# Substitutions in a minibinder against ribosomal RNA large subunit methyltransferase H

The target was ribosomal RNA large subunit methyltransferase H from Bacillota.

Target sequence: MKITIVCAGKIKEKYLRDGIAEYEKRLRPYADLRTIEITEERMKDKPSAAEKTETIRREGERLAAQVPQGAYIIVLDVGGAALSSEELSAKIDHLAVTGESHIVFLIGGPFGLADELRYRADLRLSFSHFTFPHQLIRLFLLEQIYRSFKISRGEPYHL

Starting binder sequence: QQVDFEFFADDDDDDDGFDDDEAKPFRAARRKFRKAMEEFRELLRDGGGDEDDDERFDRAMRALRIEARDAMKAAAEAEKKR

Modelled complex:
């Protein structure tokens, strides 16, 4: 199974990059994992509502350009479904069994994800009702993907 | 991105000079989250290389996830009461 994470921006903190790299290493036996970081829009302190909307639009166009045809699209959205780790694991297993060869996770920038991408999604997934720091969302997503494979394989994962 | 990360680095929610019982659980939750972040950072800075490091990483990640969830929940509860 191929998994692509398409996200706006880079991980700035080294320890977060190292944590992400650890999960990428652990995931190697389970999936072909790739991360595509699109260029984020430069943000001003205290942008206007119009500036936020335009940033969302431009980032959305760049994110959409990285979504291949026929991929199963999962967006991370605070308004999405709150799945347990077991439910996410079962979803990934179901997709693999039904012949979905490619899952794409989309992570918007700090101002959110364009509505077009949310409407294109096959699944809207929520980790919380609240906005998380963007860099932590990437780390938590990788942890949940790794946990999903451990559950699927019946392998122990530290509590 | 930097703006999102500053949300957890900024403790100003209760710097308005009020001793508000409704804000107290939020301050405690944010403090615990910051502590979990610092422990995670220290673990990765020390750079161990044995089997105990995998277990320590897993514990640190679990703690970080739990404390992040609790901090965001407490923030939501504080926001609802305003």

All structures and binding changes described here came from computational prediction, not from laboratory measurement.

1. Glu55Arg reversed the charge of a residue in the binder's third helix that packed against target His158. Predicted binding was unchanged, and the parent sequence was retained. Arginine also rested on His158, suggesting that this contact depended little on charge.

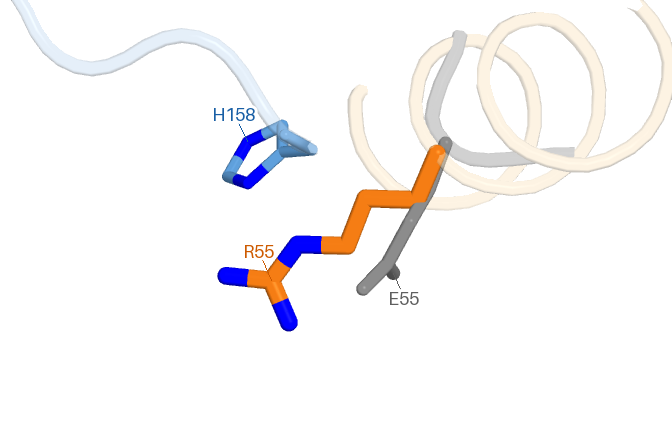
Glu55Arg beside target His158, with the old side chain in gray, the new one in orange and target residues in blue. Dashes in these pictures mark polar contacts in a single prediction; a bond that most other predictions lack is treated as absent in the text.

2. Phe57Ile replaced a ring in helix 3 that lay against target Gly19, Glu22, Tyr23 and Arg26. The substitution was predicted to be neutral and was not kept. Isoleucine only grazed Tyr23 and Arg26. Binder Phe7 and Leu44 gained contacts, perhaps offsetting those lost by Phe40 and between Leu44 and target Tyr15.

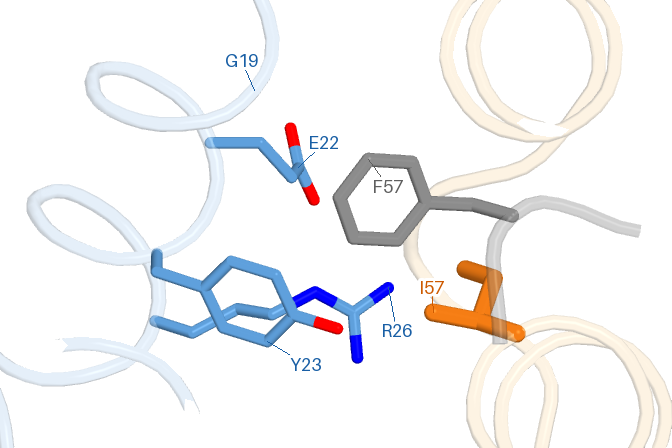
Phe57Ile with target Gly19, Glu22, Tyr23 and Arg26.

3. In Arg41Glu/Leu44Asn/Ala76Arg, the original arginine hydrogen-bonded to and packed on target Tyr15, the leucine touched Tyr15 and Asp18, and the alanine met Phe130. Predicted affinity fell, and the variant was discarded. No reliable bound structure emerged. Placing polar groups at these packing sites may have been costly, but no single substitution could be blamed.

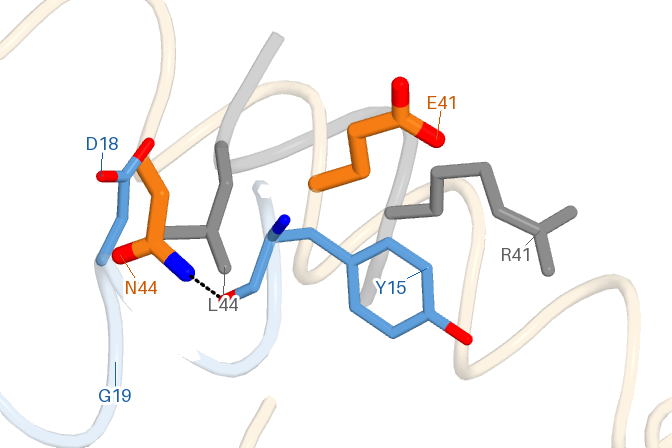
Arg41Glu and Leu44Asn near target Tyr15, Asp18 and Gly19.

4. Gln1Glu/Arg41Gln/Met61Lys changed a terminal residue without stable contacts, the arginine on target Tyr15, and a methionine lying among target Tyr23, Leu139, Phe140 and Glu143. This variant was predicted to bind far worse and was rejected. Its placement was uncertain. Burying a lysine charge in a largely hydrophobic site was a plausible cause, although the loss of Arg41 could also have contributed.

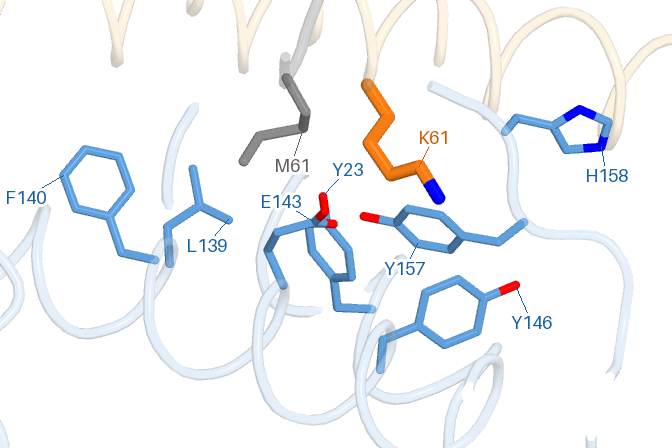
Met61Lys amid target residues including Tyr23, Leu139, Phe140 and Glu143.

5. Phe5Leu/Asp54Arg/Arg65Phe involved three sites. Binder Phe5 touched target Leu16, and Asp54 formed a salt bridge with target Arg26 while lying near Glu22. Binder Arg65 packed on target Phe140 and paired with Glu143, close to the like-charged Arg147. Predicted affinity rose, and the variant became the parent sequence. Leu5 now contacted Pro133, Gln135 and Leu136, Arg54 lay against Arg26 despite their shared charge, and Phe65 met Phe132 and Phe140. Better hydrophobic packing may have outweighed the two lost salt bridges, though the substitutions were not tested separately.

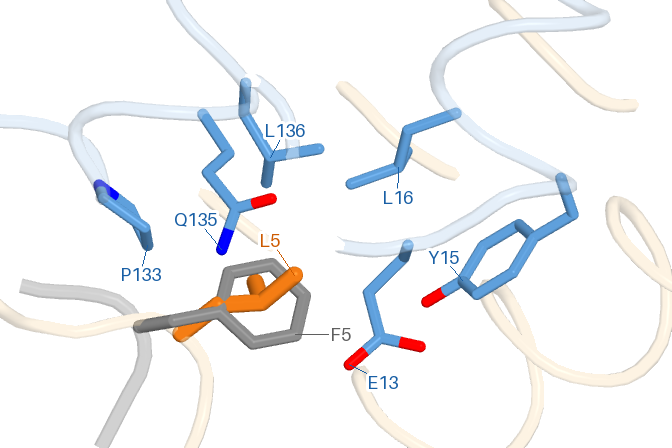
Phe5Leu with nearby target residues, including Leu16, Pro133, Gln135 and Leu136.

6. Phe57Ile was tried in the new parent sequence, where the ring still covered target Gly19, Glu22, Tyr23 and Arg26. This time it was predicted to be beneficial, and it was carried forward. Isoleucine itself made only faint contacts, but binder Arg54 gained a backbone hydrogen bond with target Arg26. Binder Phe40 reached Gly19 and Leu44 reached Glu22, while Leu44 left Tyr15 and Met72 left Pro133. The smaller side chain may have let its neighbors settle differently. Comparison with variant 2 showed that the effect depended on the surrounding sequence.

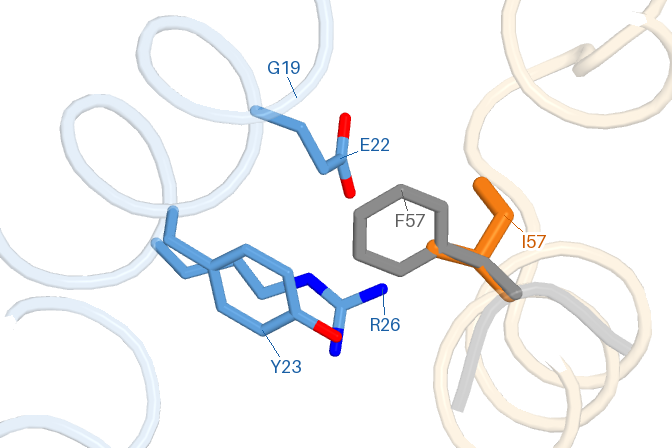
Phe57Ile beside target Gly19, Glu22, Tyr23 and Arg26.

7. Arg69Gln removed a charge from a helix 3 residue resting on target Phe132. Predicted affinity held steady, so the parent sequence stayed. Glutamine preserved the contact, which apparently did not require a positive charge.

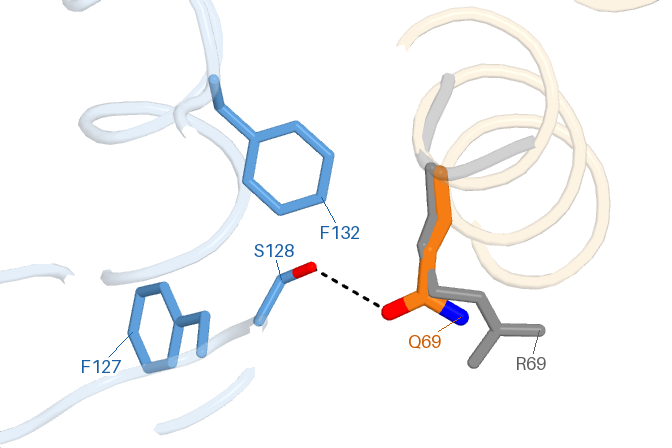
Arg69Gln near target Phe127, Ser128 and Phe132.

8. Before Phe8Leu/Glu55Arg/Met61Thr, binder Phe8 touched target Pro133, Glu55 had no persistent partner in this parent sequence, and Met61 contacted target Tyr23, Leu139, Phe140 and Glu143. Predicted binding was improved, and all three substitutions were adopted. Leu8 stayed on Pro133, and Arg55 reached His158. Thr61 gave up Phe140 but kept the other three contacts and hydrogen-bonded to Tyr23. Threonine, with both a methyl and a hydroxyl group, plausibly suited this partly polar site, although its share of the gain was not isolated.

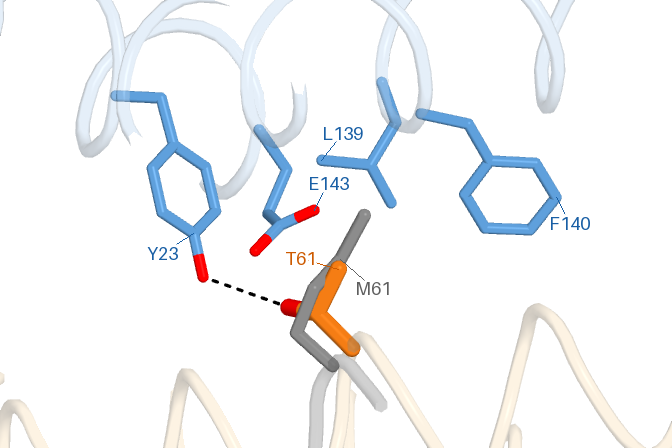
Met61Thr with target Tyr23, Leu139, Phe140 and Glu143.

9. Gln2Phe/Phe33Asn/Leu64Glu altered residues that packed on target Phe111, Leu136 and Phe140, respectively. Predicted affinity fell sharply, and the variant was dropped. The binder could not be placed with confidence. Asparagine and glutamate would have put polar groups against hydrophobic partners and might also have destabilized the binder's helical packing, but an effect of Phe2 could not be excluded.

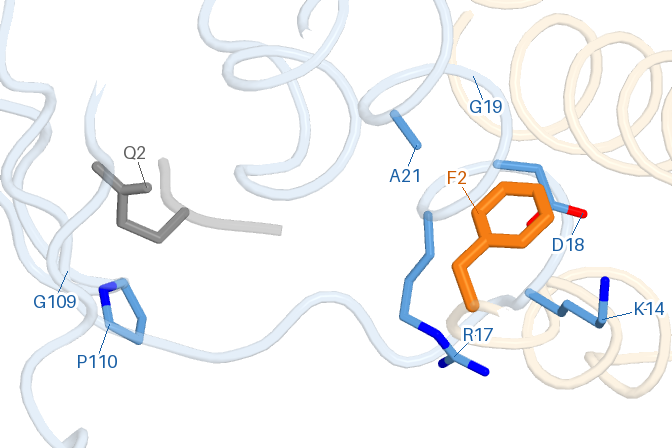
Gln2Phe superimposed on the parent pose, with target residues including Lys14, Arg17, Asp18 and Pro110.

10. Gln1Val/Gln2Asn/Leu8Arg changed the binder's amino-terminal region, where Gln1 brushed target Thr131, Gln2 packed on Phe111 and Leu8 on Pro133. The combination was predicted to be deleterious and was set aside. Val1 still brushed Thr131, but Asn2 and Arg8 had no stable contacts, and binder Leu5 lost target Leu136. Weaker hydrophobic packing at positions 5 and 8 was a likely explanation.

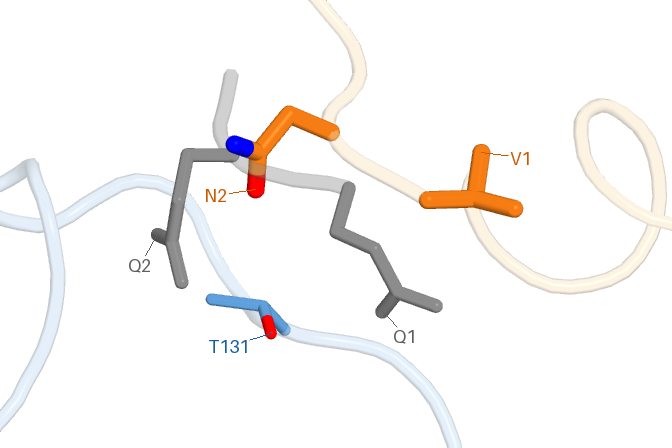
Gln1Val and Gln2Asn near target Thr131, with the parent binder superimposed on the variant's pose.

11. Gly49Asp added a charge to a binder loop position that made no lasting target contact. Predicted binding was unaffected, and the substitution was not kept. Asp49 formed a salt bridge with target Lys25 but also lay near Glu22, so attraction and repulsion may have canceled. New contacts from binder Gln1, Arg59 and Phe65 brought no net gain either.

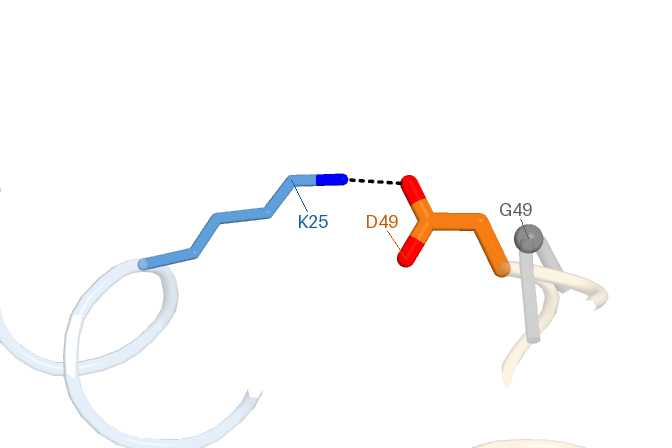
Gly49Asp beside target Lys25.

12. In Gln2Ile/Leu44Ile/Met72Val, the original glutamine touched target Phe111, the leucine touched Asp18 and Gly19, and the methionine skimmed Phe130 and Thr131. Predicted affinity was about the same, leaving the parent sequence in place. Ile2 kept Phe111, Ile44 added Tyr15 and Glu22, and Val72 packed on Phe130, while binder Thr61 lost target Leu139. These sites appeared to tolerate branched hydrophobic residues without a net benefit.

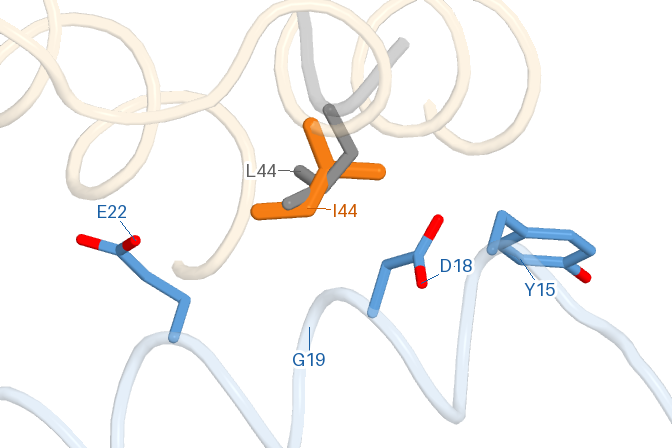
Leu44Ile with target Tyr15, Asp18, Gly19 and Glu22.

13. Gln2Ile/Asp4Thr/Glu6Lys replaced the glutamine on target Phe111, an aspartate at the edge of target Pro133, and a glutamate with no regular partner. The set was predicted to be neutral and was not adopted. Each new residue behaved like the old one, suggesting that the charges at positions 4 and 6 mattered little.

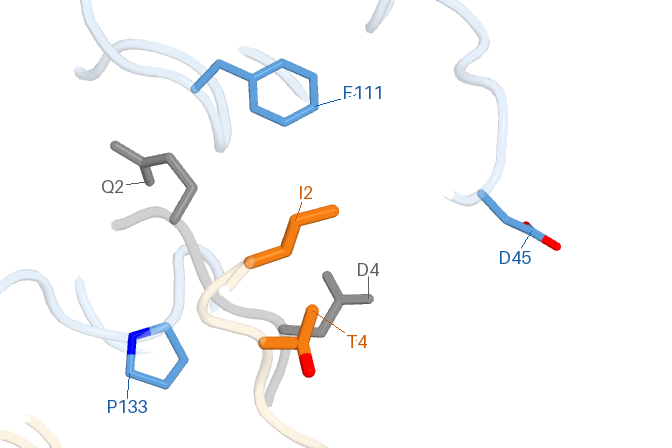
Gln2Ile and Asp4Thr with target Asp45, Phe111 and Pro133, the parent binder superimposed on the variant's pose.

14. Val3His/Arg62Met/Arg69Leu changed a valine that grazed target Pro133, an arginine that packed on target Leu159 near Arg147, and the arginine on target Phe132. Predicted binding was greatly reduced, and the variant was rejected. No dependable pose was obtained, and the parent's contacts did not readily explain the loss. Since variant 7 had tolerated an uncharged residue at position 69, losing that charge alone was an unlikely cause.

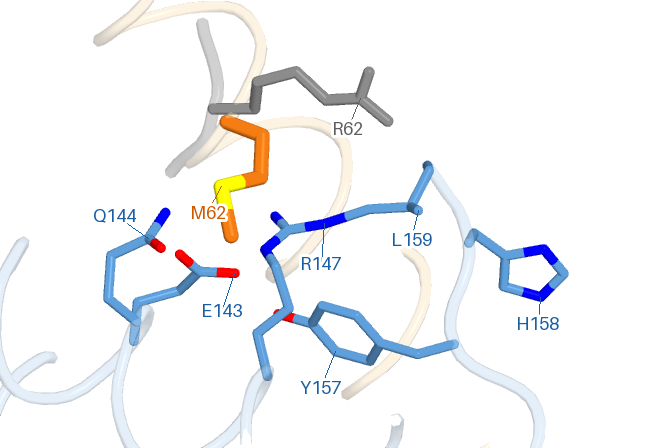
Arg62Met superimposed on the parent pose, near target residues including Glu143, Arg147 and Leu159.

15. Arg54Leu replaced the residue that packed against target Arg26 and shared a backbone hydrogen bond with it, despite their like charges. Predicted affinity was much lower, so Arg54 was retained. The variant had no well-defined binding mode. Because both aspartate and arginine had been accommodated here, the charged surroundings may have required a polar side chain more than a particular charge.

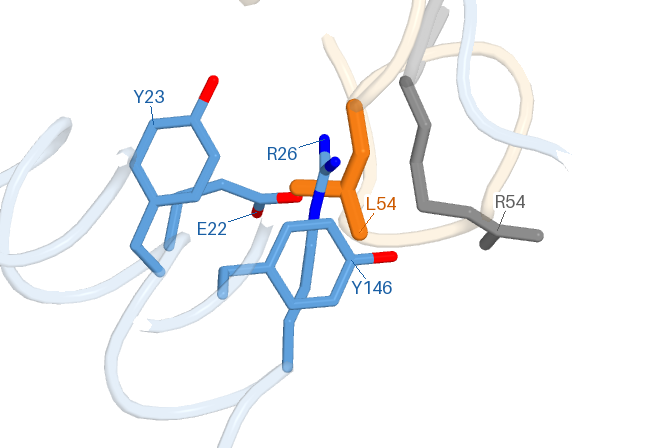
Arg54Leu superimposed on the parent pose, with target Glu22, Tyr23, Arg26 and Tyr146.

16. Asp4Thr/Gly49Asp/Arg69Gln combined substitutions at the aspartate bordering target Pro133, the loop glycine without contacts, and the arginine on target Phe132. Predicted binding was unchanged, and the parent sequence stood. Thr4 remained peripheral, Asp49 again paired with Lys25 near Glu22, and Gln69 added a hydrogen bond to Ser128. Binder Phe65 and Met72 gained aromatic contacts, possibly balanced by Gln2 leaving target Phe111 and Arg62 leaving target Leu159.

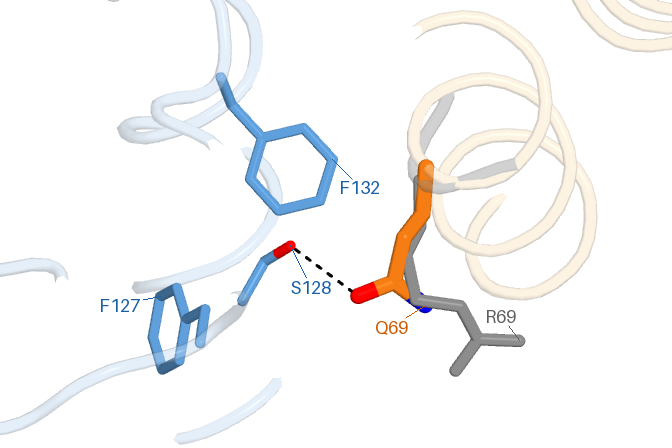
Arg69Gln with target Phe127, Ser128 and Phe132.

17. Val3Leu/Met37Leu/Met72Val exchanged hydrophobic residues. Binder Val3 lightly touched target Pro133, Met37 packed on Tyr15, and Met72 skimmed Phe130 and Thr131. The variant was predicted to bind about as well as the parent sequence and was not kept. Leu3 and Leu37 preserved their contacts and Val72 packed on Phe130, while binder Gln2 lost Phe111 and Phe40 lost Gly19. These conservative exchanges probably left the main packing intact.

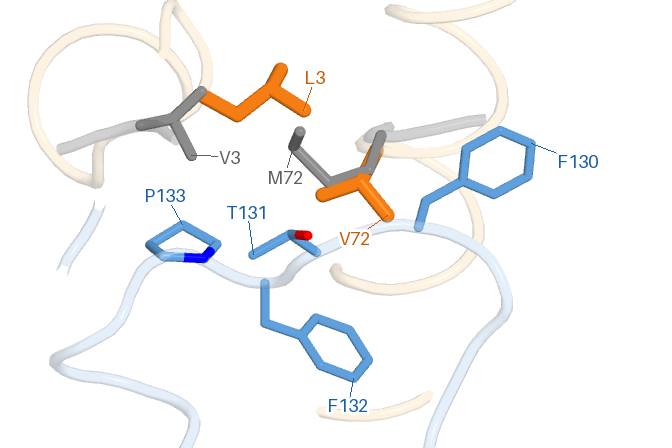
Val3Leu and Met72Val near target Phe130, Thr131, Phe132 and Pro133.

The best design was variant 8, which carried Phe5Leu/Phe8Leu/Asp54Arg/Glu55Arg/Phe57Ile/Met61Thr/Arg65Phe. It had a confidently modelled interface and was predicted to bind far better than the starting binder.

Final binder sequence: QQVDLEFLADDDDDDDGFDDDEAKPFRAARRKFRKAMEEFRELLRDGGGDEDDRRRIDRATRALFIEARDAMKAAAEAEKKR

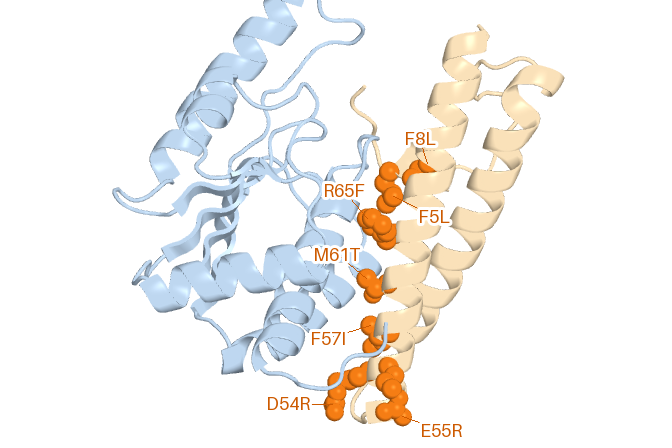
The final complex, with the target in pale blue, the binder in pale orange and side chains that differ from the start as orange spheres.

The predictions favored broad hydrophobic coverage of this target. In helix 3, binder Leu64, Phe65 and Ala68 covered target Phe140 and Phe132, with Ala76 on Phe130. Binder Leu5, Leu8 and Phe33 covered target Pro133 and Leu136, while Met37, Phe40, Arg41 and Leu44 lined the surface formed by target Tyr15, Asp18, Gly19 and Leu139.

Around target Tyr23 and Arg26, the predictions favored a mix of compact and polar side chains. Binder Thr61 and Asp58 hydrogen-bonded to Tyr23, and Asp58 formed a salt bridge with Arg26. Arginine suited position 54, and isoleucine was preferred to phenylalanine at 57 only in the later sequence that contained Arg54.

The clearest substitution to avoid was leucine at position 54. The predictions also disfavored variants with polar or charged replacements at 8, 33, 44, 64 or 76, lysine at 61, or the loss of Arg41 or Arg62, although these were tested only in combination. Extra salt bridges and hydrogen bonds at the rim, as at positions 49 and 69, gave no predicted gain.